# Mutations in a minibinder against an archaeal GINS protein

The target is a GINS subunit domain-containing protein from Archaea.

Target sequence: MLNSTDLSKVHNTGFELEDVKVTFLHDIKINVAGVDVEGKQGEILNIPRWVANVLEYEKHVNIEDTDMVVELKQATVKENVQGEFELATLEPHFYVRLLSYMKKLPKDDYDKVESMLNSLVRKRQGKIIHLADSSKLTADLSQKLTLEERSFYEKIYNTSIDFKKQILGDKK

Starting binder sequence: SSKYTRVDGFMTIPELEEKLQEEYEKKLDFLREQKQKFIDQGIYNSDFYYTTSLIDKLLYPNQ

Modelled complex:
Amino acid sequence: MLNSTDLSKVHNTGFELEDVKVTFLHDIKINVAGVDVEGKQGEILNIPRWVANVLEYEKHVNIEDTDMVVELKQATVKENVQGEFELATLEPHFYVRLLSYMKKLPKDDYDKVESMLNSLVRKRQGKIIHLADSSKLTADLSQKLTLEERSFYEKIYNTSIDFKKQILGDKK
Amino acid sequence: SSKYTRVDGFMTIPELEEKLQEEYEKKLDFLREQKQKFIDQGIYNSDFYYTTSLIDKLLYPNQ
Repeated sequence: MLNSTDLSKVHNTGFELEDVKVTFLHDIKINVAGVDVEGKQGEILNIPRWVANVLEYEKHVNIEDTDMVVELKQATVKENVQGEFELATLEPHFYVRLLSYMKKLPKDDYDKVESMLNSLVRKRQGKIIHLADSSKLTADLSQKLTLEERSFYEKIYNTSIDFKKQILGDKK
Repeated sequence: SSKYTRVDGFMTIPELEEKLQEEYEKKLDFLREQKQKFIDQGIYNSDFYYTTSLIDKLLYPNQ
């Protein structure tokens, strides 16, 4: 009964509940969920992203996200220099964070970034399919994958195993 | 620069705190609802364990 849209909402919620670095634009102290969020002007602290989003809209903080175009280019370079079946590491929320960043872009910049993202996804997808074909997801490999990629890996692995059982049988 | 509460149509600090608390509670309710959906479907495959473990970590981050 859960579909890909429901899982994406869980991943987005997880992204919003994780901390993000902010710079405070002025002194502020608020209490949220029993936890004090207090910053002084110019101070850099980590606070939950869902709090940071509201505070940024109200002009209390600047979110110190890295330049996601730079991060995307670096990720693509790292992916290309790895062996054909060796994955570079992406942080768990990389795609959710990049897609959120892209919503803020002018259309010309959006198309350029989308093209780079498609290239990275296609490259990693090919590697994931190859690895998942015959190997169960290990903890070490899981740490290199985004949350979406971990789910994709498991689905490919299970599908591959089921196909092999259909053809070769279940050895007892 | 000085501490201040905005008055030109922006939220005051108490209003901001109330909004944030409500949004936090909505996120938790959503996660509990999604976990219940997985339990109700009754299919205990790798997706089930992955997703419910993720939700549990989000609901109970200090455990």

All structures and binding effects here are model predictions, and experiments might show otherwise.

## Ser2 to Met, Thr12 to Val, Leu54 to Phe

What impact do these binder mutations have on binding strength?

Prediction: Binding strength increases greatly. This variant becomes the parent sequence, the best design so far and the basis for comparison.

In the second helix, Phe54 keeps leucine's contact with target Val10 and adds His11 and Leu147. Met2 reaches target Glu58 and Val12 grazes target Lys29, where neither predecessor had a steady partner. Binder Phe10 also settles against the target's Asp27, Ile28 and Lys29. Added nonpolar contact may explain the gain, but no single mutation can be credited.

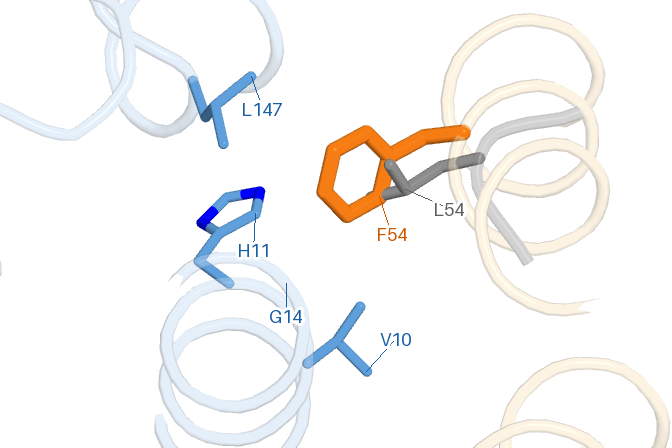
Leu54 to Phe beside target Val10, His11 and Leu147, with the old side chain gray, the new one orange and target residues blue. Throughout, dashed lines are the polar contacts of just the one model drawn; the text counts only contacts that most of the models share.

## Gln21 to Met, Ser46 to Asp

What is the expected effect of this pair on binding?

Prediction: Essentially no effect is expected, and the parent sequence stays.

Met21, in the first helix, trades a hydrogen bond to the target's Ala33 backbone for packing. Asp46, in the second, gives up hydrogen bonds to target Glu154 and Asn158 for a salt bridge with Lys136. Repulsion from nearby target Glu154 may offset that attraction.

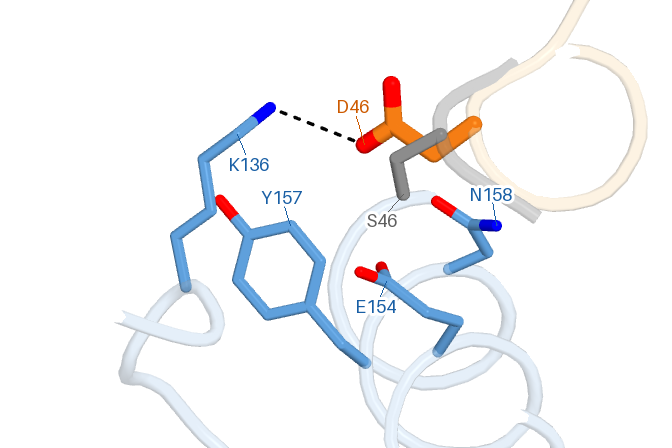
Ser46 to Asp near target Lys136, Glu154 and Asn158.

## Ser46 to Tyr

Does this mutation hurt or help binding?

Prediction: Neither, so Ser46 stays.

The tyrosine ring lies against target Ser151 and Glu154, replacing serine's hydrogen bonds to Glu154 and Asn158. Packing and hydrogen bonding seem roughly interchangeable on this polar patch.

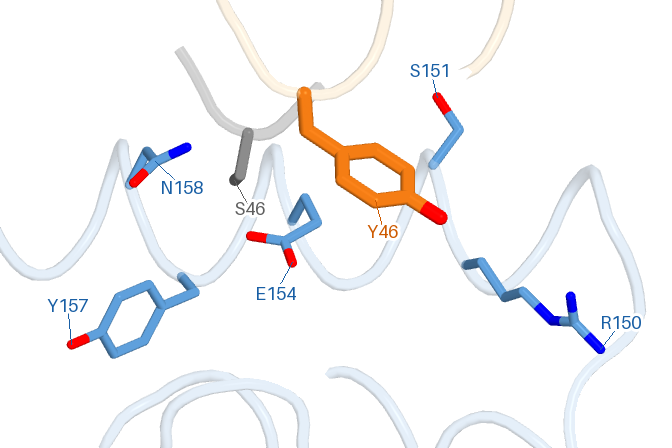
Ser46 to Tyr near target Ser151, Glu154 and Asn158.

## Thr5 to Ile, Phe38 to Tyr, Phe54 to Leu

How do these mutations affect binding strength?

Prediction: Binding strength is about the same, and none is kept.

Binder position 5, in the first strand, has no steady target contact either way. Tyr38 retains phenylalanine's packing against target Met1 and Leu2 and adds a hydrogen bond to Lys155. Leu54 only brushes the target residues that Phe54 covered, so either that ring matters little or another mutation compensates.

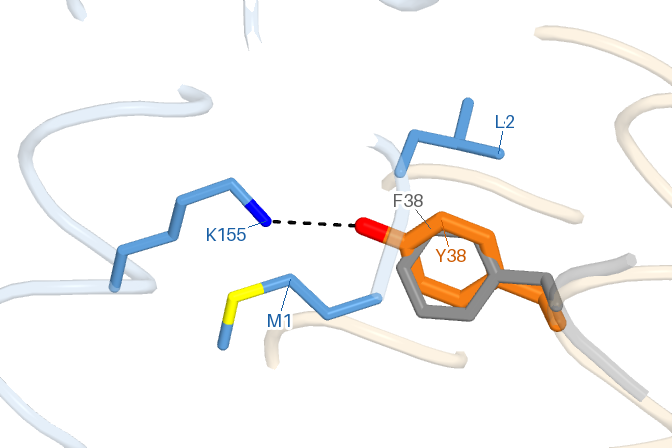
Phe38 to Tyr with target Met1, Leu2 and Lys155.

## Met2 to Arg, Phe10 to Glu, Gln21 to His

In brief, what effect on binding should this variant have?

Prediction: It is expected to diminish binding and is set aside.

Phe10, in the binder's second strand, spans target Asp27, Ile28, Lys29, Glu38 and Lys40. Glutamate forms a salt bridge with Lys40, but loses Ile28 and sits near the like charge of Glu38. Arg2 hardly reaches target Glu58, and His21 lacks the hydrogen bond to target Ala33. Losing the ring is a plausible cause, though it is not isolated.

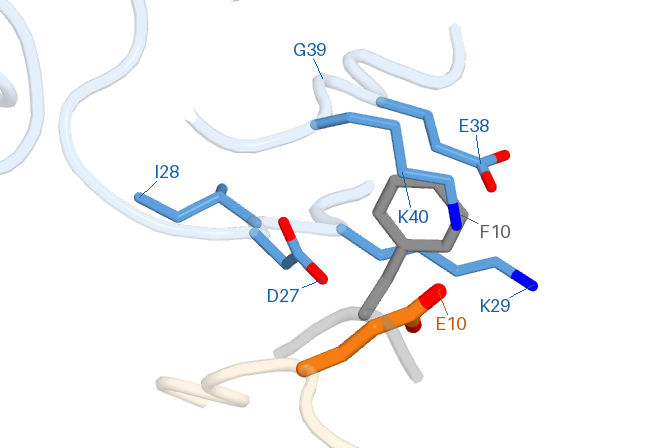
Phe10 to Glu among target Asp27, Ile28, Lys29, Glu38 and Lys40.

## Lys37 to His, Phe38 to Lys, Tyr50 to Trp

Do these mutations help binding or hurt it?

Prediction: Neither, and the parent sequence stands.

His37 exchanges a salt bridge with target Asp6 for a hydrogen bond to the Ser4 backbone. Lys38 leaves target Met1 and Leu2, while Trp50 rests on target His11 instead of Arg150, Ser151 and Glu154. The contacts do not show why so much rearrangement matters so little.

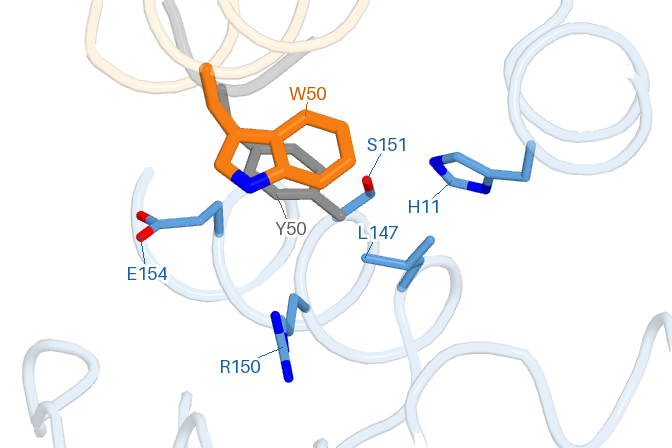
Tyr50 to Trp with target His11, Arg150, Ser151 and Glu154.

## Phe38 to Asn

What is the impact of this mutation on binding strength?

Prediction: Binding strength increases, and Asn38 joins the parent sequence.

Late in the first helix, phenylalanine's packing against target Met1 and Leu2 gives way to a hydrogen bond with the Met1 backbone. Binder Tyr50 also gains hydrogen bonds to target His11 and the Leu147 backbone, and binder Thr51 meets target Leu2. The small amide may suit the end of the target chain while letting the second helix settle.

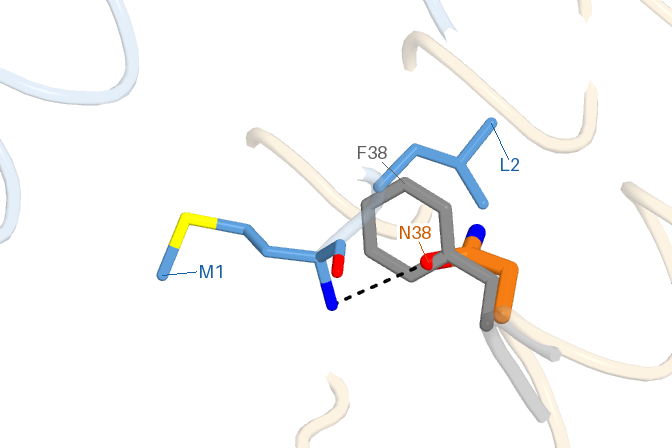
Phe38 to Asn beside target Met1 and Leu2.

## Met11 to Lys

What is this mutation expected to do to binding?

Prediction: No appreciable effect is expected, so Met11 stays.

Lysine loses methionine's packing against target His26 and Ile28, but the binder strand keeps its backbone hydrogen bonds to target Asp27 and Lys29. That pairing may matter more than the side-chain packing.

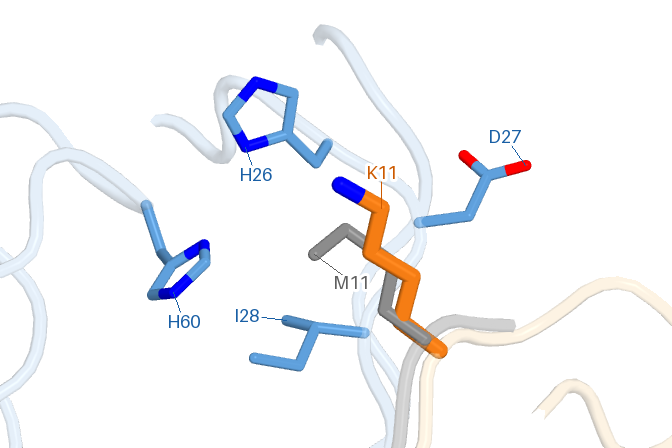
Met11 to Lys near target His26, Asp27 and Ile28.

## Leu16 to Trp, Glu17 to Tyr

Does this pair hurt or help binding?

Prediction: It hurts, and neither mutation is kept.

Both first-helix residues touch more of the target. Trp16 adds target Val54, Glu58 and His60 to leucine's Ile30 and Leu55, and Tyr17 lies along target Ile30 through Val32. Meanwhile, binder Phe10 loses target Ile28, Glu38 and Lys40. The bulky rings may gain their contacts by displacing the neighboring strand.

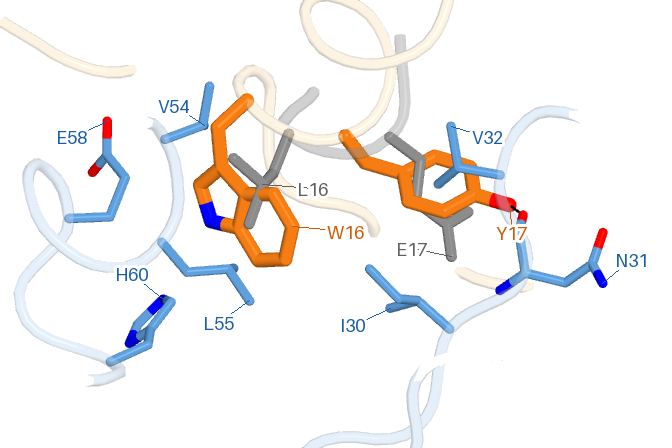
Leu16 to Trp and Glu17 to Tyr against target Ile30, Asn31, Val32, Leu55 and Glu58.

## Met11 to Leu, Phe54 to Leu

How does binding strength respond to these mutations?

Prediction: It is essentially unaffected, and the parent sequence stays.

Leu11 preserves the strand pairing and the contact with target Ile28. Leu54 still meets target Val10 and Leu147, though not His11. Leucine appears to be an adequate hydrophobic substitute at both sites.

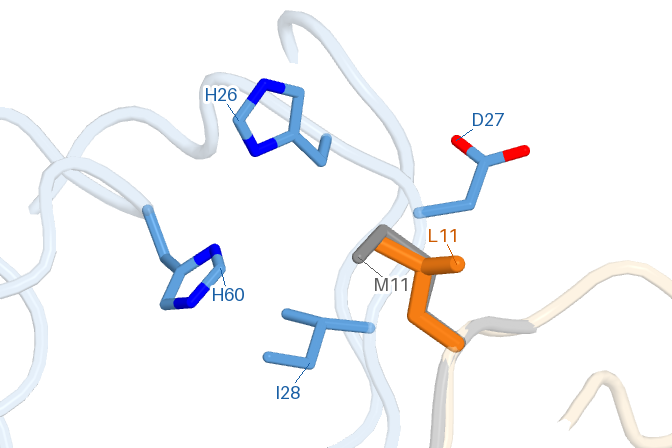
Met11 to Leu near target His26, Asp27 and Ile28.

## Met11 to Leu, Gln34 to Lys, Phe54 to Leu

What effect on binding is expected from this combination?

Prediction: Little or none is expected, and it is not carried forward.

Lys34, in the first helix, forms a salt bridge with target Asp6 but drops glutamine's contacts with Leu2 and Val10. Leu11 touches target His26 and Ile28, and Leu54 only target Val10. Since the leucines were also neutral without Lys34, its exchange looks about even.

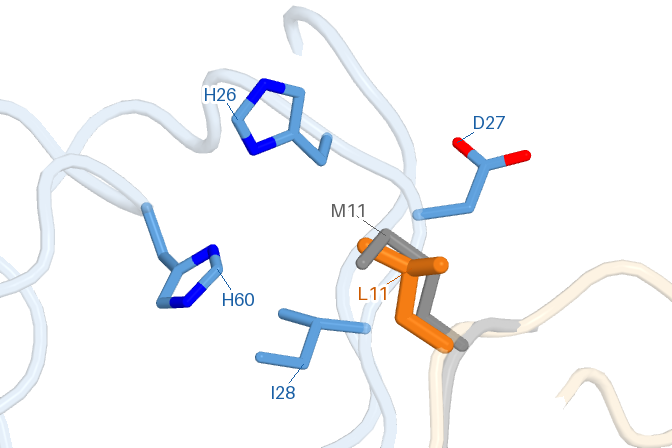
Met11 to Leu with target His26, Asp27, Ile28 and His60.

## Met11 to Asp

Is binding helped or hurt by this mutation?

Prediction: It is hurt, so Met11 remains.

Aspartate keeps the backbone pairing but loses target His26 and Ile28. Lysine lost those too without penalty, so packing alone is an unlikely explanation. A negative charge near target Asp27, or aspartate's low preference for strands, fits better. Binder Asn38 and Tyr50 also lose hydrogen bonds to target Met1 and His11.

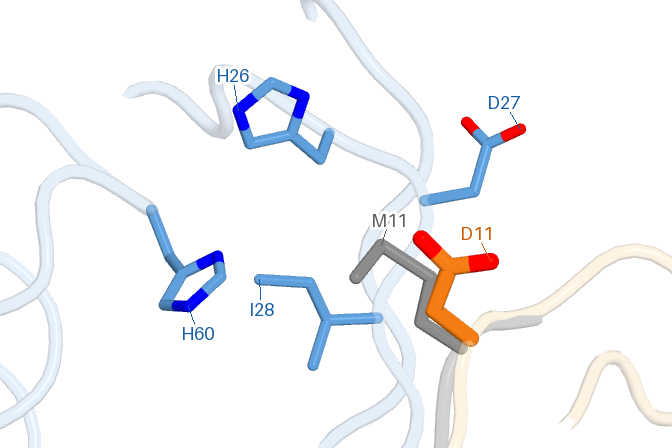
Met11 to Asp near target His26, Asp27 and Ile28.

## Phe10 to Arg, Asn45 to Tyr

What impact does this pair have on binding strength?

Prediction: Binding strength decreases sharply, and the parent sequence stands.

Arg10 forms a salt bridge with target Glu38 but gives up Ile28, Lys29 and Lys40. In the loop between the helices, Tyr45 leaves target Asn158 and only skims Asp162. Either mutation could contribute, but both variants with a charge at binder position 10 fare poorly, suggesting that a salt bridge cannot replace the ring's broad packing.

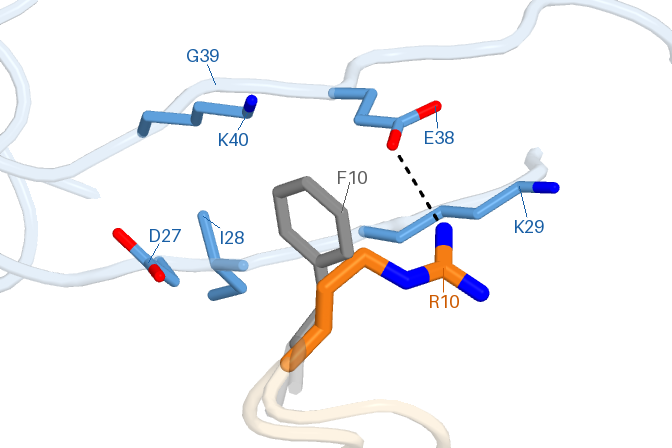
Phe10 to Arg among target Asp27, Ile28, Lys29, Glu38 and Lys40.

## Thr51 to Ile, Phe54 to Leu

In short, what is the expected effect of these mutations?

Prediction: They are expected to enhance binding, and both enter the parent sequence.

Thr51 touched target Leu2, whereas Ile51 rests on Val10. Leu54 sits against target Gly14 and Leu17, away from the patch around Val10 that Phe54 covered. Earlier variants restoring Leu54 were neutral, which points to Ile51 or the combination. Isoleucine may take over the nonpolar Val10 site and free leucine to pack farther along the target helix.

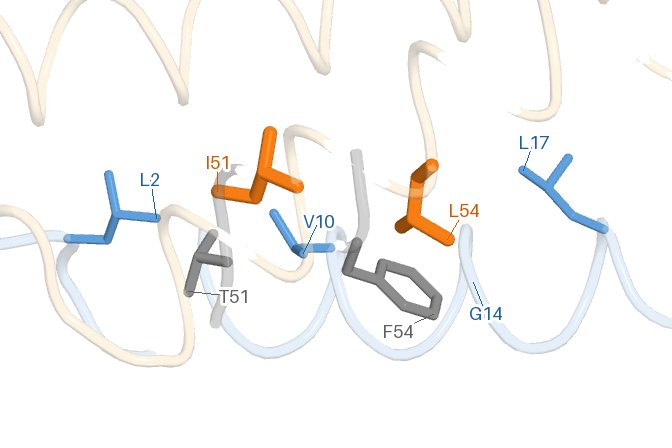
Thr51 to Ile and Phe54 to Leu near target Leu2, Val10, Gly14 and Leu17, with the old binder laid onto the new pose.

## Val12 to Gln

Does this mutation help or hurt binding?

Prediction: Neither, so Val12 stays.

Both side chains make only glancing contact with target Lys29. This strand position seems to contribute little directly, whether polar or nonpolar.

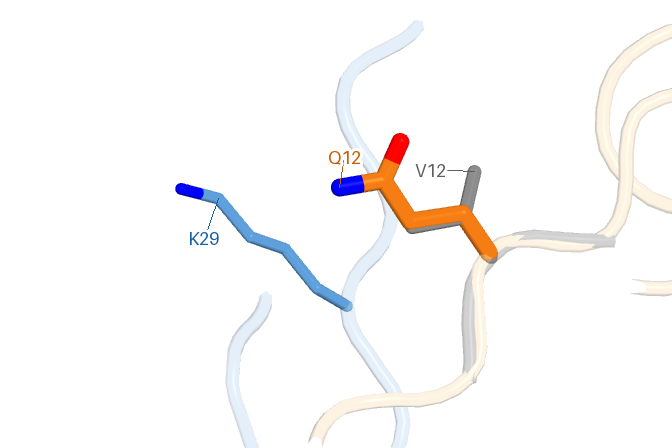
Val12 to Gln beside target Lys29.

## Leu16 to Asp, Leu20 to Val

What happens to binding strength with this pair?

Prediction: Binding strength decreases greatly, and the variant is dropped.

In the parent sequence, Leu20 nestles among target Ile30, Val32, Trp50, Val51 and Val54, while Leu16 meets target Leu55 and Glu58. The shorter Val20 scarcely reaches Trp50, and Asp16 only grazes Val54. Uncovering this hydrophobic patch and placing a charge beside it probably both cost, though their shares cannot be separated.

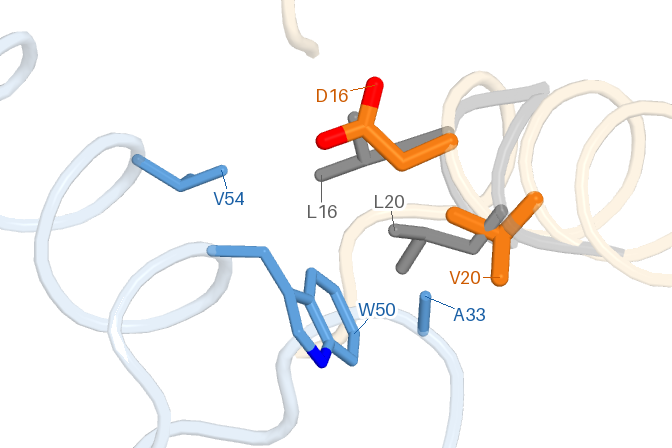
Leu16 to Asp and Leu20 to Val near target Ala33, Trp50 and Val54, with the old binder laid onto the new pose.

## Lys27 to His

What effect should this mutation have on binding?

Prediction: It is expected to have essentially none, and Lys27 stays.

Midway along the first helix, histidine keeps lysine's packing against target Thr13 and Trp50 and replaces the salt bridge to Glu16 with a hydrogen bond. A polar partner for that glutamate appears sufficient.

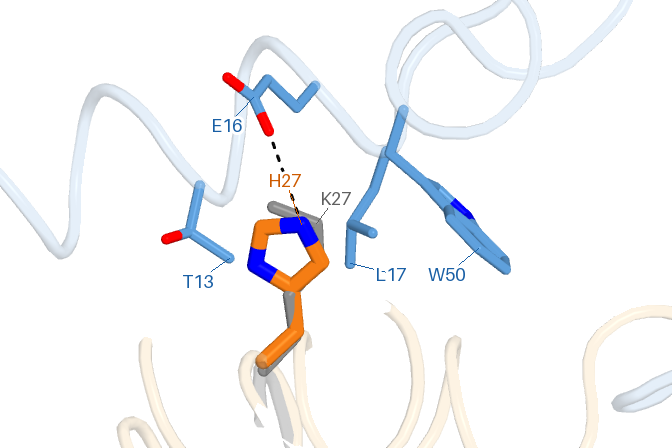
Lys27 to His with target Thr13, Glu16 and Trp50.

## What this target wants from a binder

The best variant overall carries Ser2 to Met, Thr12 to Val, Phe38 to Asn and Thr51 to Ile, with position 54 back at leucine. It is predicted to bind far better than the start, through a confidently modelled interface.

Final sequence: SMKYTRVDGFMVIPELEEKLQEEYEKKLDFLREQKQKNIDQGIYNSDFYYITSLIDKLLYPNQ

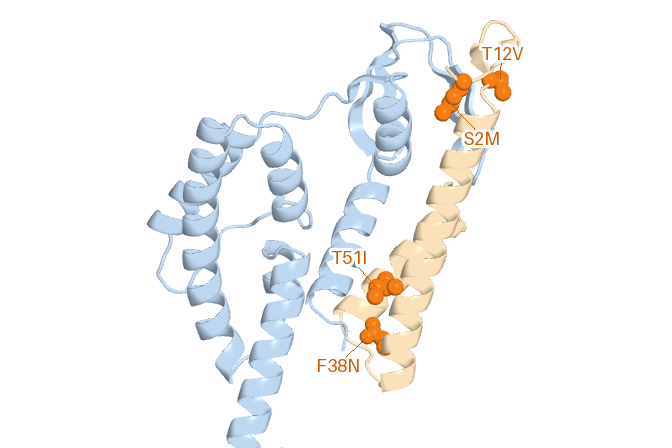
The whole final complex, with the target pale blue, the binder pale orange and side chains that differ from the start as orange spheres.

The predictions favor well-fitted hydrophobic side chains at the main contacts: binder Phe10 across target Asp27 through Lys29, Leu16 and Leu20 on the target patch around Ile30, Trp50 and Leu55, and Ile51 with Leu54 along target Val10, Gly14 and Leu17. Support for these comes from combined mutations. Single mutations favor asparagine over phenylalanine at binder position 38, and methionine or lysine over aspartate at position 11, whose backbone pairs with the target.

Binder positions 12, 27, 34 and 46 tolerate the alternatives tried. The predictions disfavor variants with a charge at position 10, aspartate at 11, Asp16 together with Val20, or large rings at both 16 and 17. A new salt bridge or a larger side chain does not by itself bring stronger predicted binding.